# Substitutions in a nanobody against the toxin RelE

An exposed isoleucine lies on a strand of the addiction module toxin RelE, in a small hydrophobic patch bordered by lysines and arginines. This patch is the site the nanobody is modelled against. Every structure and binding outcome here is a prediction, and nothing has been measured.

Target sequence: MRVIAKKTLRQFWERFPDAEDALKSWHAETEAAAWQTPAEVKAQFHSASIVKDSRVVFNICGNKYRLVVKISYKNGIVLIRFVGTHKEYDAVDVEVV

Starting nanobody: EVQLVESGGGLVQPGGSLTLSCAASGSISGIVYMAWYRQAPGKKRELVAGIERDGSAWYMDSVKGRFTISRDNAKNSVYLQMNSLRAEDTAVYYCAAFSPTGDQLTDYWGQGTLVTVSS

Co-folded model of the target and the binder:
């Protein structure tokens, strides 16, 4: 999958260094993946939440951080919409991200 | 609505060069990513190169060092400079644009421009 944008992850782990290894691992696994369906995402990331077919929420460092993406399965694109603490995620309107 | 118009395709000899252009018009403020895809006969469409709003570029491995993607934000245009062309680069090249809308990642496409690399 083509992940857009890695710099969003880098800016986050520069503020939250304990997220760096987990986000780098997620990015590497996602770039290498060829997901065609939400089920394939869930199979690789068991704790992920499929909100609607293209919107996915990942847990990073257990329950500490949330990563929200939009996926175009037909085009192989993963767009990062939000990365933050669990508290910040709880305040986010999921209909806007 | 977003409209994409490609140009610059044609017939070229191996080792030759072409520049593809893609002009975007319409409701373009929501576009976060633009890319070139290609499709050779009997093959699946593949992502060749992409560019973010800030100019950060990505390339598939087989075109790294030969192709350069660039954008001109003032003209709402994206370019693909293709150098050292090979027969395997023969395909219809499509410009694509991506915008987050609601729950979806919306894609827009041009009509395609044919690139033929032949002796």
């Amino acid at each position: 999958m083509r992940v857009i944008a890695k710099k969003t992850l880098r800016q986050f782990w520069e503020r939250f260094p304990d997220a760096e290894d987990a986000l780098k691992s997620w990015h590497a696994e996602t770039e290498a993946a060829a997901w065609q369906t939400p089920a394939e995402v869930k199979a690789q990331f068991h704790s992920a939440s499929i909100v609607k077919d293209s919107r996915v929420v990942f847990n990073i460092c257990g329950n500490k951080y949330r990563l929200v993406v939009k996926i175009s399965y037909k085009n192989g694109i993963v767009l990062i919409r939000f990365v933050g603490t669990h508290k910040e995620y709880d305040a986010v309107d999921v209909e806007v991200v | 609505e977003v409209q994409l118009v490609e140009s610059g395709g044609g017939l070229v000899q191996p080792g030759g060069s072409l520049t593809l252009s893609c002009a975007a018009s319409g409701s373009i403020s929501g576009i976060v990513y633009m890319a070139w895809y290609r499709q050779a006969p009997g093959k699946k469409r593949e992502l060749v190169a992409g560019i973010e709003r800030d100019g950060s570029a990505w390339y598939m491995d087989s075109v790294k060092g030969r192709f350069t993607i660039s954008r001109d934000n003032a003209k709402n245009s994206v370019y693909l400079q293709m150098n050292s062309l090979r027969a395997e680069d023969t395909a219809v090249y499509y410009c694509a644009a991506f915008s987050p809308t609601g729950d979806q990642l919306t894609d827009y496409w041009g009509q395609g421009t044919l690139v033929t690399v032949s002796s």

Numbering runs sequentially along each chain and follows no antibody scheme. The isoleucine is RelE's Ile77, which forms the patch with Ile4 and Leu79. The starting nanobody covers it with its CDR loops and is the first running best.

## Mutant 1: Asp54 to Leu

Changing Asp54 to Leu in CDR2 is predicted to destabilize the complex. The aspartate forms a salt bridge with Lys7 on a RelE helix, whereas leucine finds no lasting partner. Losing that charge pair is the likely cost.

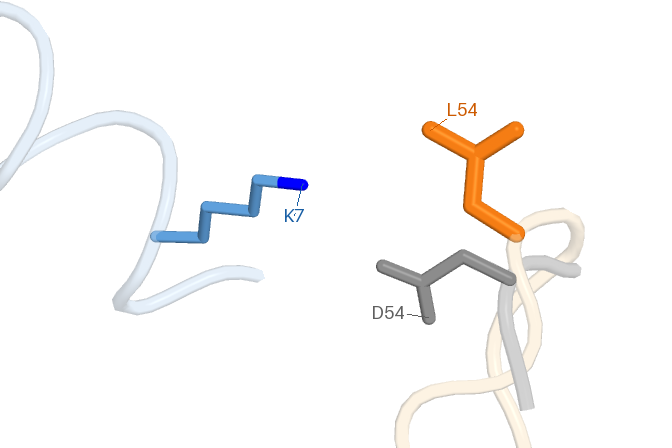
Asp54 to Leu beside RelE's Lys7, with the old side chain in gray, the new one in orange and target residues in blue. These views use one predicted model apiece and draw its polar contacts as dashes; the text goes by what most predictions agree on, which may be fewer bonds.

## Mutant 2: Gln104 to Glu

With Gln104 to Glu in CDR3, predicted binding is essentially unchanged, and the substitution is not kept. Either side chain only grazes RelE's Ser54 and Lys70. A nearby lysine apparently offers little to an acid that does not engage it.

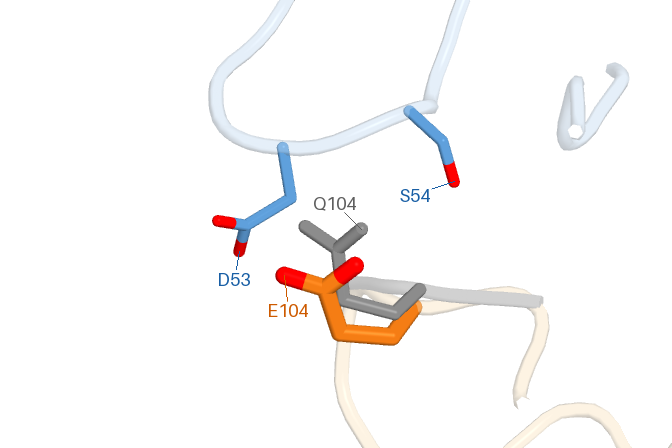
Gln104 to Glu, with RelE's Asp53 and Ser54.

## Mutant 3: Asp107 to Tyr

Predicted binding is far weaker with Asp107 to Tyr in CDR3. The aspartate holds a RelE loop through a salt bridge to Lys74 and a hydrogen bond to Asn75. The mutant has no reliable placement on the target, so its contacts are unknown, but a bulky neutral ring is probably a poor stand-in for that compact carboxylate.

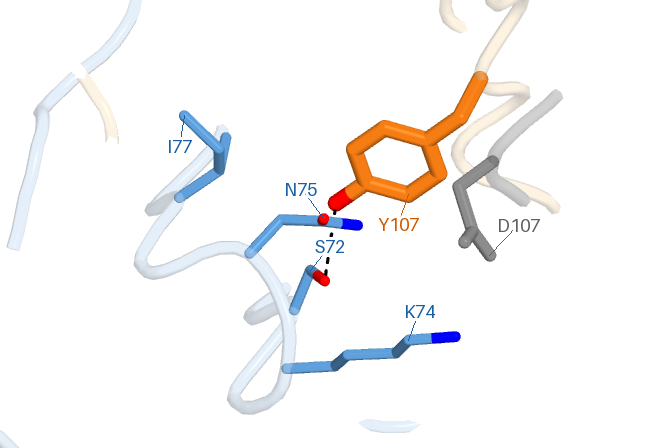
Asp107 to Tyr near RelE's Ser72, Lys74, Asn75 and Ile77.

## Mutant 4: Asp103 to Tyr

Asp103 to Tyr, also in CDR3, is predicted to destabilize the complex severely. Although close to RelE's acidic Glu95, the aspartate makes salt bridges with Lys52 and Arg55 and a backbone hydrogen bond to Ser54. With tyrosine, the binding mode becomes uncertain. Lost charge, added bulk or both could be responsible.

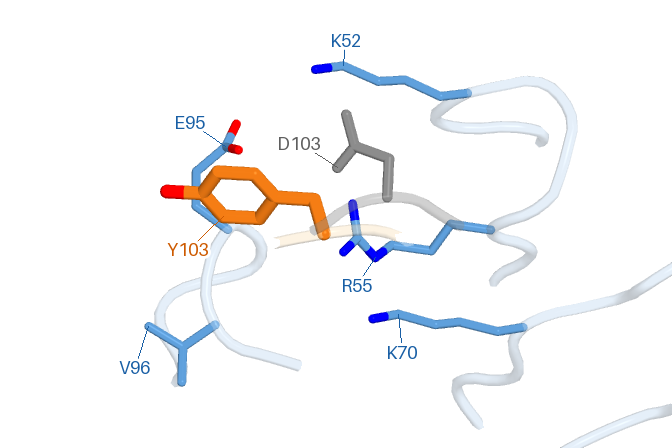
Asp103 to Tyr, with the mutant overlaid on the earlier design's pose beside RelE's Lys52, Arg55, Lys70, Glu95 and Val96.

## Mutant 5: Pro100 to Glu

The CDR3 substitution Pro100 to Glu makes predicted binding much weaker. Proline rests against RelE's Lys70, Leu79 and Arg81, and despite those basic neighbours the glutamate mutant does not dock convincingly. Proline may matter for the way its ring restrains the loop while offering leucine a nonpolar surface.

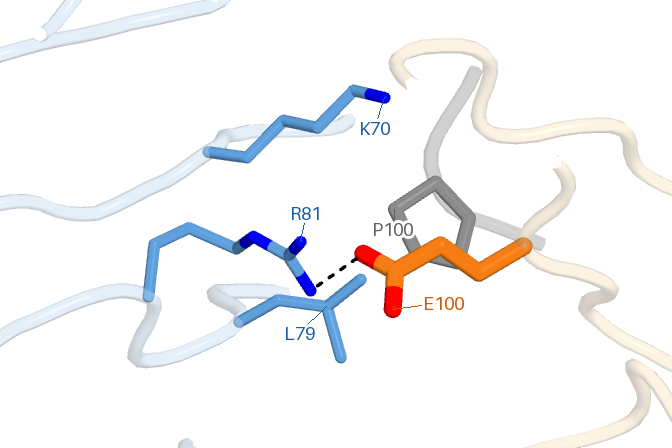
Pro100 to Glu among RelE's Lys70, Leu79 and Arg81.

## Mutant 6: Trp58 to Glu

A large destabilization is predicted for Trp58 to Glu in CDR2. Tryptophan lies against RelE's Arg2, and the mutant has no well-defined pose. Glutamate could in principle pair with arginine, but this one seems better served by a broad aromatic face, which can offer both packing and cation–π attraction.

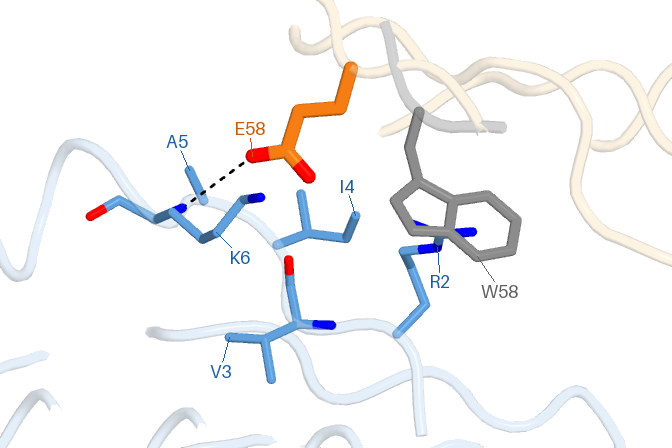
Trp58 to Glu alongside RelE's Arg2 through Lys6.

## Mutant 7: Phe98 to Leu

Phe98 to Leu in CDR3 leaves predicted binding far weaker. The phenyl ring sits against RelE's Asn75 and Ile77, while the leucine mutant cannot be placed with confidence. Leucine is still hydrophobic, which suggests that the ring's reach or flat shape matters.

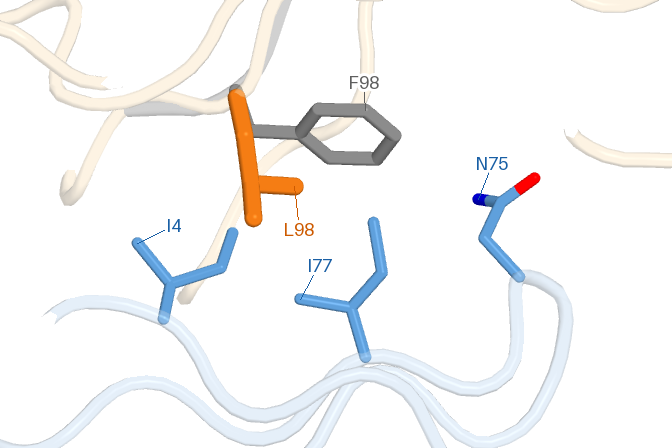
Phe98 to Leu, with RelE's Ile4, Asn75 and Ile77.

## Mutant 8: Tyr33 to Met

In CDR1, Tyr33 to Met is predicted to destabilize the complex greatly. Tyrosine spans RelE's Arg2, Ile4 and Ile77, linking the hydrophobic patch to its charged edge. No dependable pose emerges with methionine, whose thin, flexible chain probably cannot cover the same surface.

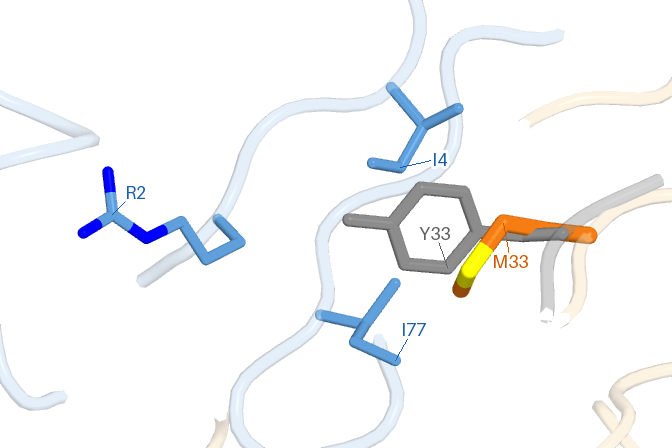
Tyr33 to Met facing RelE's Arg2, Ile4 and Ile77.

## Mutant 9: Tyr33 to Trp

Predicted binding is also much weaker with Tyr33 to Trp. Tyrosine's packing against RelE's Arg2, Ile4 and Ile77 again gives way to an uncertain arrangement. Taken with methionine, this points to a need for tyrosine's particular size, or perhaps its hydroxyl, beyond aromatic character alone.

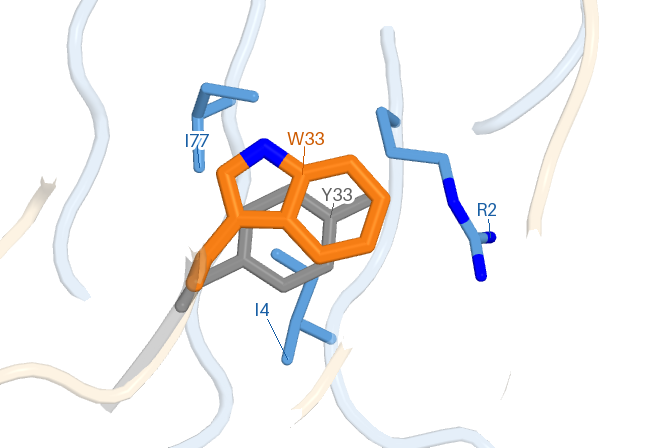
Tyr33 to Trp facing RelE's Arg2, Ile4 and Ile77.

## Mutant 10: Val32 to Ile

Val32 to Ile in CDR1 is predicted to destabilize the complex. Both side chains touch RelE's Leu79, so the extra carbon gains no new partner, and the nanobody's Leu105 loses contact with RelE's Ser72. The larger β-branched residue may nudge the interface without extending it.

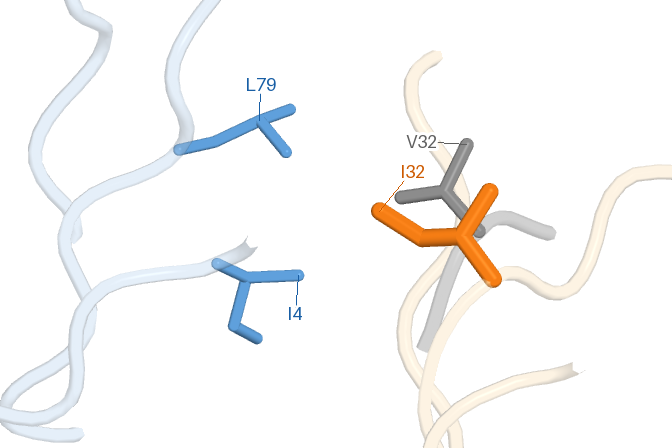
Val32 to Ile near RelE's Ile4 and Leu79.

## Mutant 11: Phe98 to Met

For Phe98 to Met, predicted binding is far weaker. The ring that meets RelE's Asn75 and Ile77 is gone, and the mutant settles into no trustworthy pose. Since neither leucine nor methionine replaces it, a rigid aromatic surface looks important here.

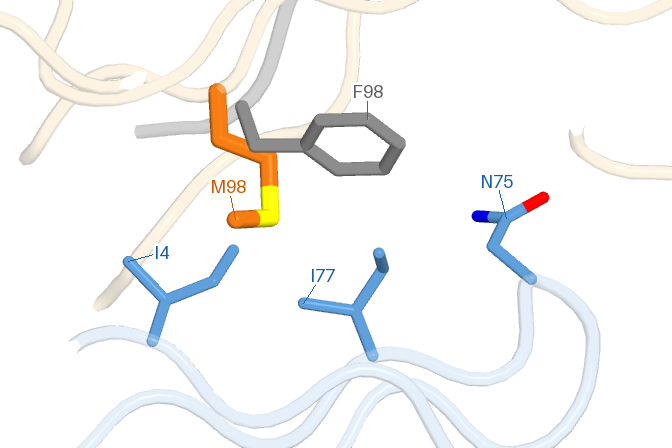
Phe98 to Met, with the mutant overlaid on the earlier design's pose beside RelE's Ile4, Asn75 and Ile77.

## Mutant 12: Glu52 to Ile

Changing Glu52 to Ile in CDR2 is predicted to destabilize the complex sharply. Glutamate leans on RelE's Ile4 without forming a salt bridge, and the mutant's position on the target is unresolved. The contacts do not explain this, since isoleucine would seem a natural partner for Ile4.

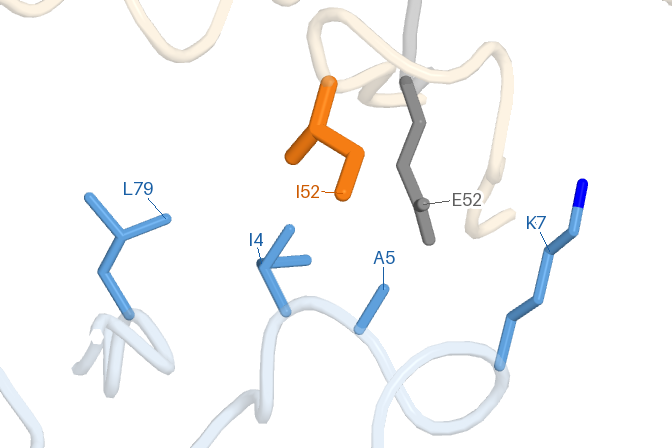
Glu52 to Ile, with RelE's Ile4, Ala5, Lys7 and Leu79.

## Mutant 13: Pro100 to Val

Pro100 to Val gives weaker predicted binding. Where proline nestles against RelE's Lys70, Leu79 and Arg81, valine only brushes the latter two. Backbone hydrogen bonds also vanish further along CDR3, from Gly102 to RelE's Arg55 and Lys70 and from Asp103 to its Ser54. As with glutamate, a change in loop shape is a plausible cause.

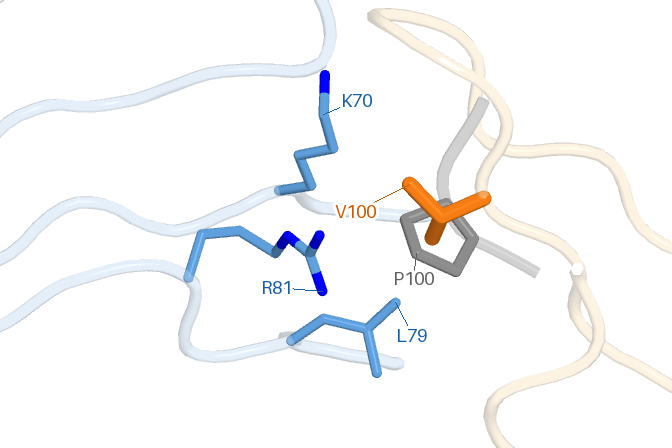
Pro100 to Val among RelE's Lys70, Leu79 and Arg81.

## Mutant 14: Val32 to Phe

Val32 to Phe is predicted to stabilize the complex, and this mutant becomes the running best. Valine reaches only RelE's Leu79, but phenylalanine covers Ile4 and Ile77 as well. The ring probably succeeds by spanning the patch, which isoleucine at this position does not do.

CDR3 adjusts too. Pro100 trades its packing against RelE's Leu79 and Arg81 for a backbone hydrogen bond to Lys70, a residue the nanobody's Leu105 now also touches. Gly102 loses its bond to RelE's Arg55, and Asp103 comes close to the like charge of RelE's Asp53.

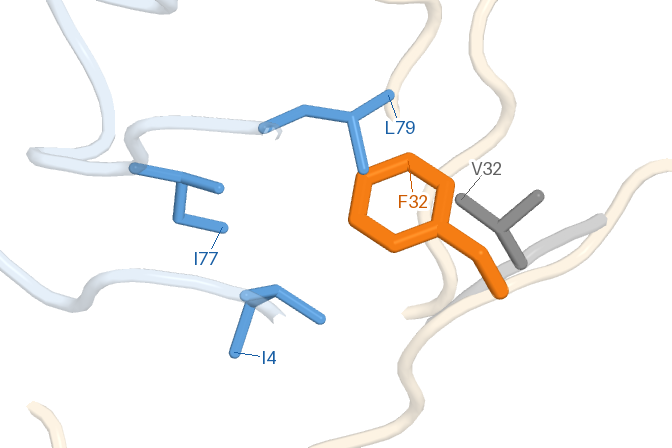
Val32 to Phe, with RelE's Ile4, Ile77 and Leu79.

## Mutant 15: Asp103 to Glu

Predicted binding is stronger when Asp103 to Glu is added, so the running best now carries Phe32 and Glu103. In the Phe32 background, the aspartate sits near RelE's Asp53 and no longer shows its original salt bridges. Glutamate keeps the backbone hydrogen bond to RelE's Ser54 and packs against Asp53 without the close approach of charges. Its extra methylene may let the carboxylate move clear. The gain comes even though the nanobody's Tyr33 loses contact with RelE's Ile77.

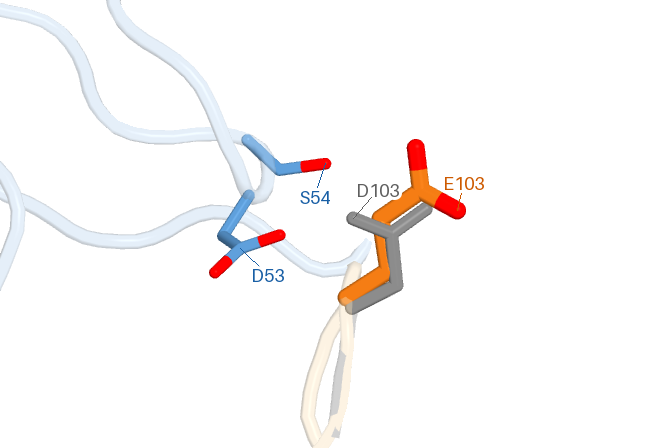
Asp103 to Glu beside RelE's Asp53 and Ser54.

## Mutant 16: Gln104 to Glu

On the new running best, Gln104 to Glu makes no appreciable difference to predicted binding, and glutamine stays. Here glutamine has a backbone hydrogen bond to RelE's Ser72 and also bonds to the backbone of Tyr73. Glutamate instead rests against both and bonds to the backbones of Tyr73 and Lys74, while the nanobody's Glu103 lets go of RelE's Asp53. The gains and losses may simply cancel.

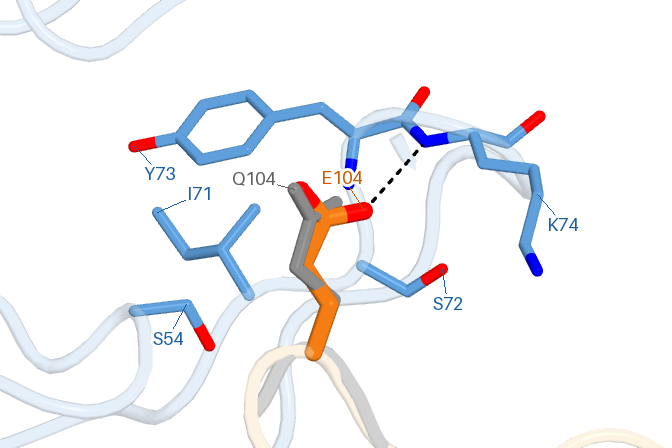
Gln104 to Glu near RelE's Ser54, Ile71, Ser72, Tyr73 and Lys74.

## Mutant 17: Leu105 to Phe

The CDR3 substitution Leu105 to Phe is predicted to destabilize the complex, so leucine is retained. Either residue contacts RelE's Lys70, Ser72, Ile77 and Leu79. The nanobody's Tyr33 regains RelE's Ile77, but its Asp107 loses the hydrogen bond to RelE's Asn75. The ring reaches nothing new, and its bulk may disturb that neighbouring polar contact.

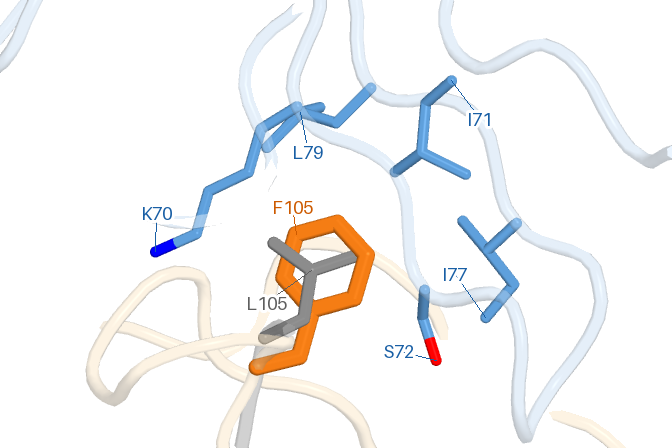
Leu105 to Phe among RelE's Lys70, Ile71, Ser72, Ile77 and Leu79.

## Mutant 18: Glu103 to Gln

With Glu103 to Gln, predicted binding is far weaker. Glutamine still touches RelE's Asp53 and adds Val96, but its backbone hydrogen bond moves from Ser54 to Lys70. Elsewhere in the nanobody, Phe32 loses RelE's Ile77, and Pro100 and Gln104 lose their backbone bonds to RelE's Lys70 and Ser72, respectively. A hydrogen bond gained from framework Arg45 to RelE's Asn75 does not compensate.

Both neutral residues tried at position 103 fare poorly, so negative charge may help position the loop on this largely basic surface, even though Glu103 shows no salt bridge.

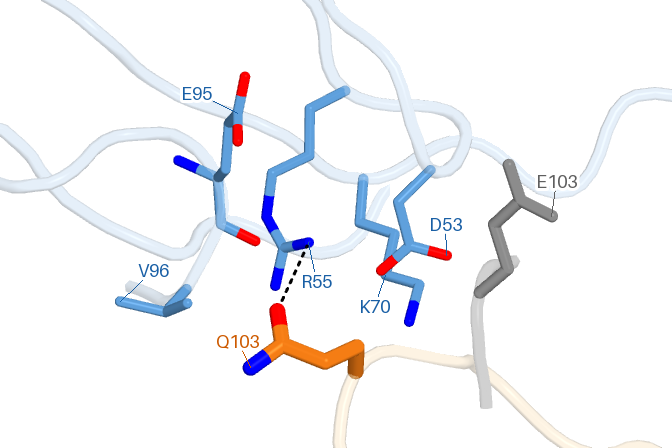
Glu103 to Gln, with the old binder overlaid on the new pose beside RelE's Asp53, Arg55, Lys70, Glu95 and Val96.

## The overall best: Val32 to Phe with Asp103 to Glu

Mutant 15 is the best design overall, with stronger predicted binding than the starting nanobody and a confidently modelled interface.

Final sequence: EVQLVESGGGLVQPGGSLTLSCAASGSISGIFYMAWYRQAPGKKRELVAGIERDGSAWYMDSVKGRFTISRDNAKNSVYLQMNSLRAEDTAVYYCAAFSPTGEQLTDYWGQGTLVTVSS

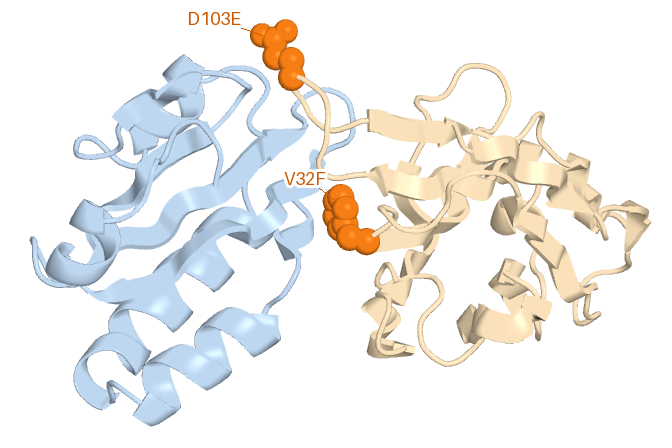
The whole final complex, with RelE in pale blue, the nanobody in pale orange and the substituted side chains, Phe32 and Glu103, as orange spheres.

## What RelE wants from a binder

The predictions favor closely fitted hydrophobic cover over RelE's Ile4, Ile77 and Leu79. On the nanobody, that means phenylalanine at 32 and 98, tyrosine at 33 and leucine at 105. Extra bulk helps at 32 when it reaches more of the patch, whereas Ile32, Trp33 and Phe105 all weaken predicted binding, as do the non-aromatic replacements tried at 33 and 98.

Around the patch, they favor the nanobody's acidic Asp54 and Asp107 opposite RelE's Lys7 and Lys74, and its aromatic Trp58 against RelE's Arg2. CDR3, which makes backbone hydrogen bonds to the target, does best with proline at 100 and an acid at 103, preferably glutamate once Phe32 is present. Position 104 accepts glutamine or glutamate about equally.

They argue against choosing a side chain from its neighbours' chemistry alone. Glutamate in place of Trp58 or Pro100 greatly weakens predicted binding despite the basic residues nearby, and so does isoleucine in place of Glu52 despite its hydrophobic partner.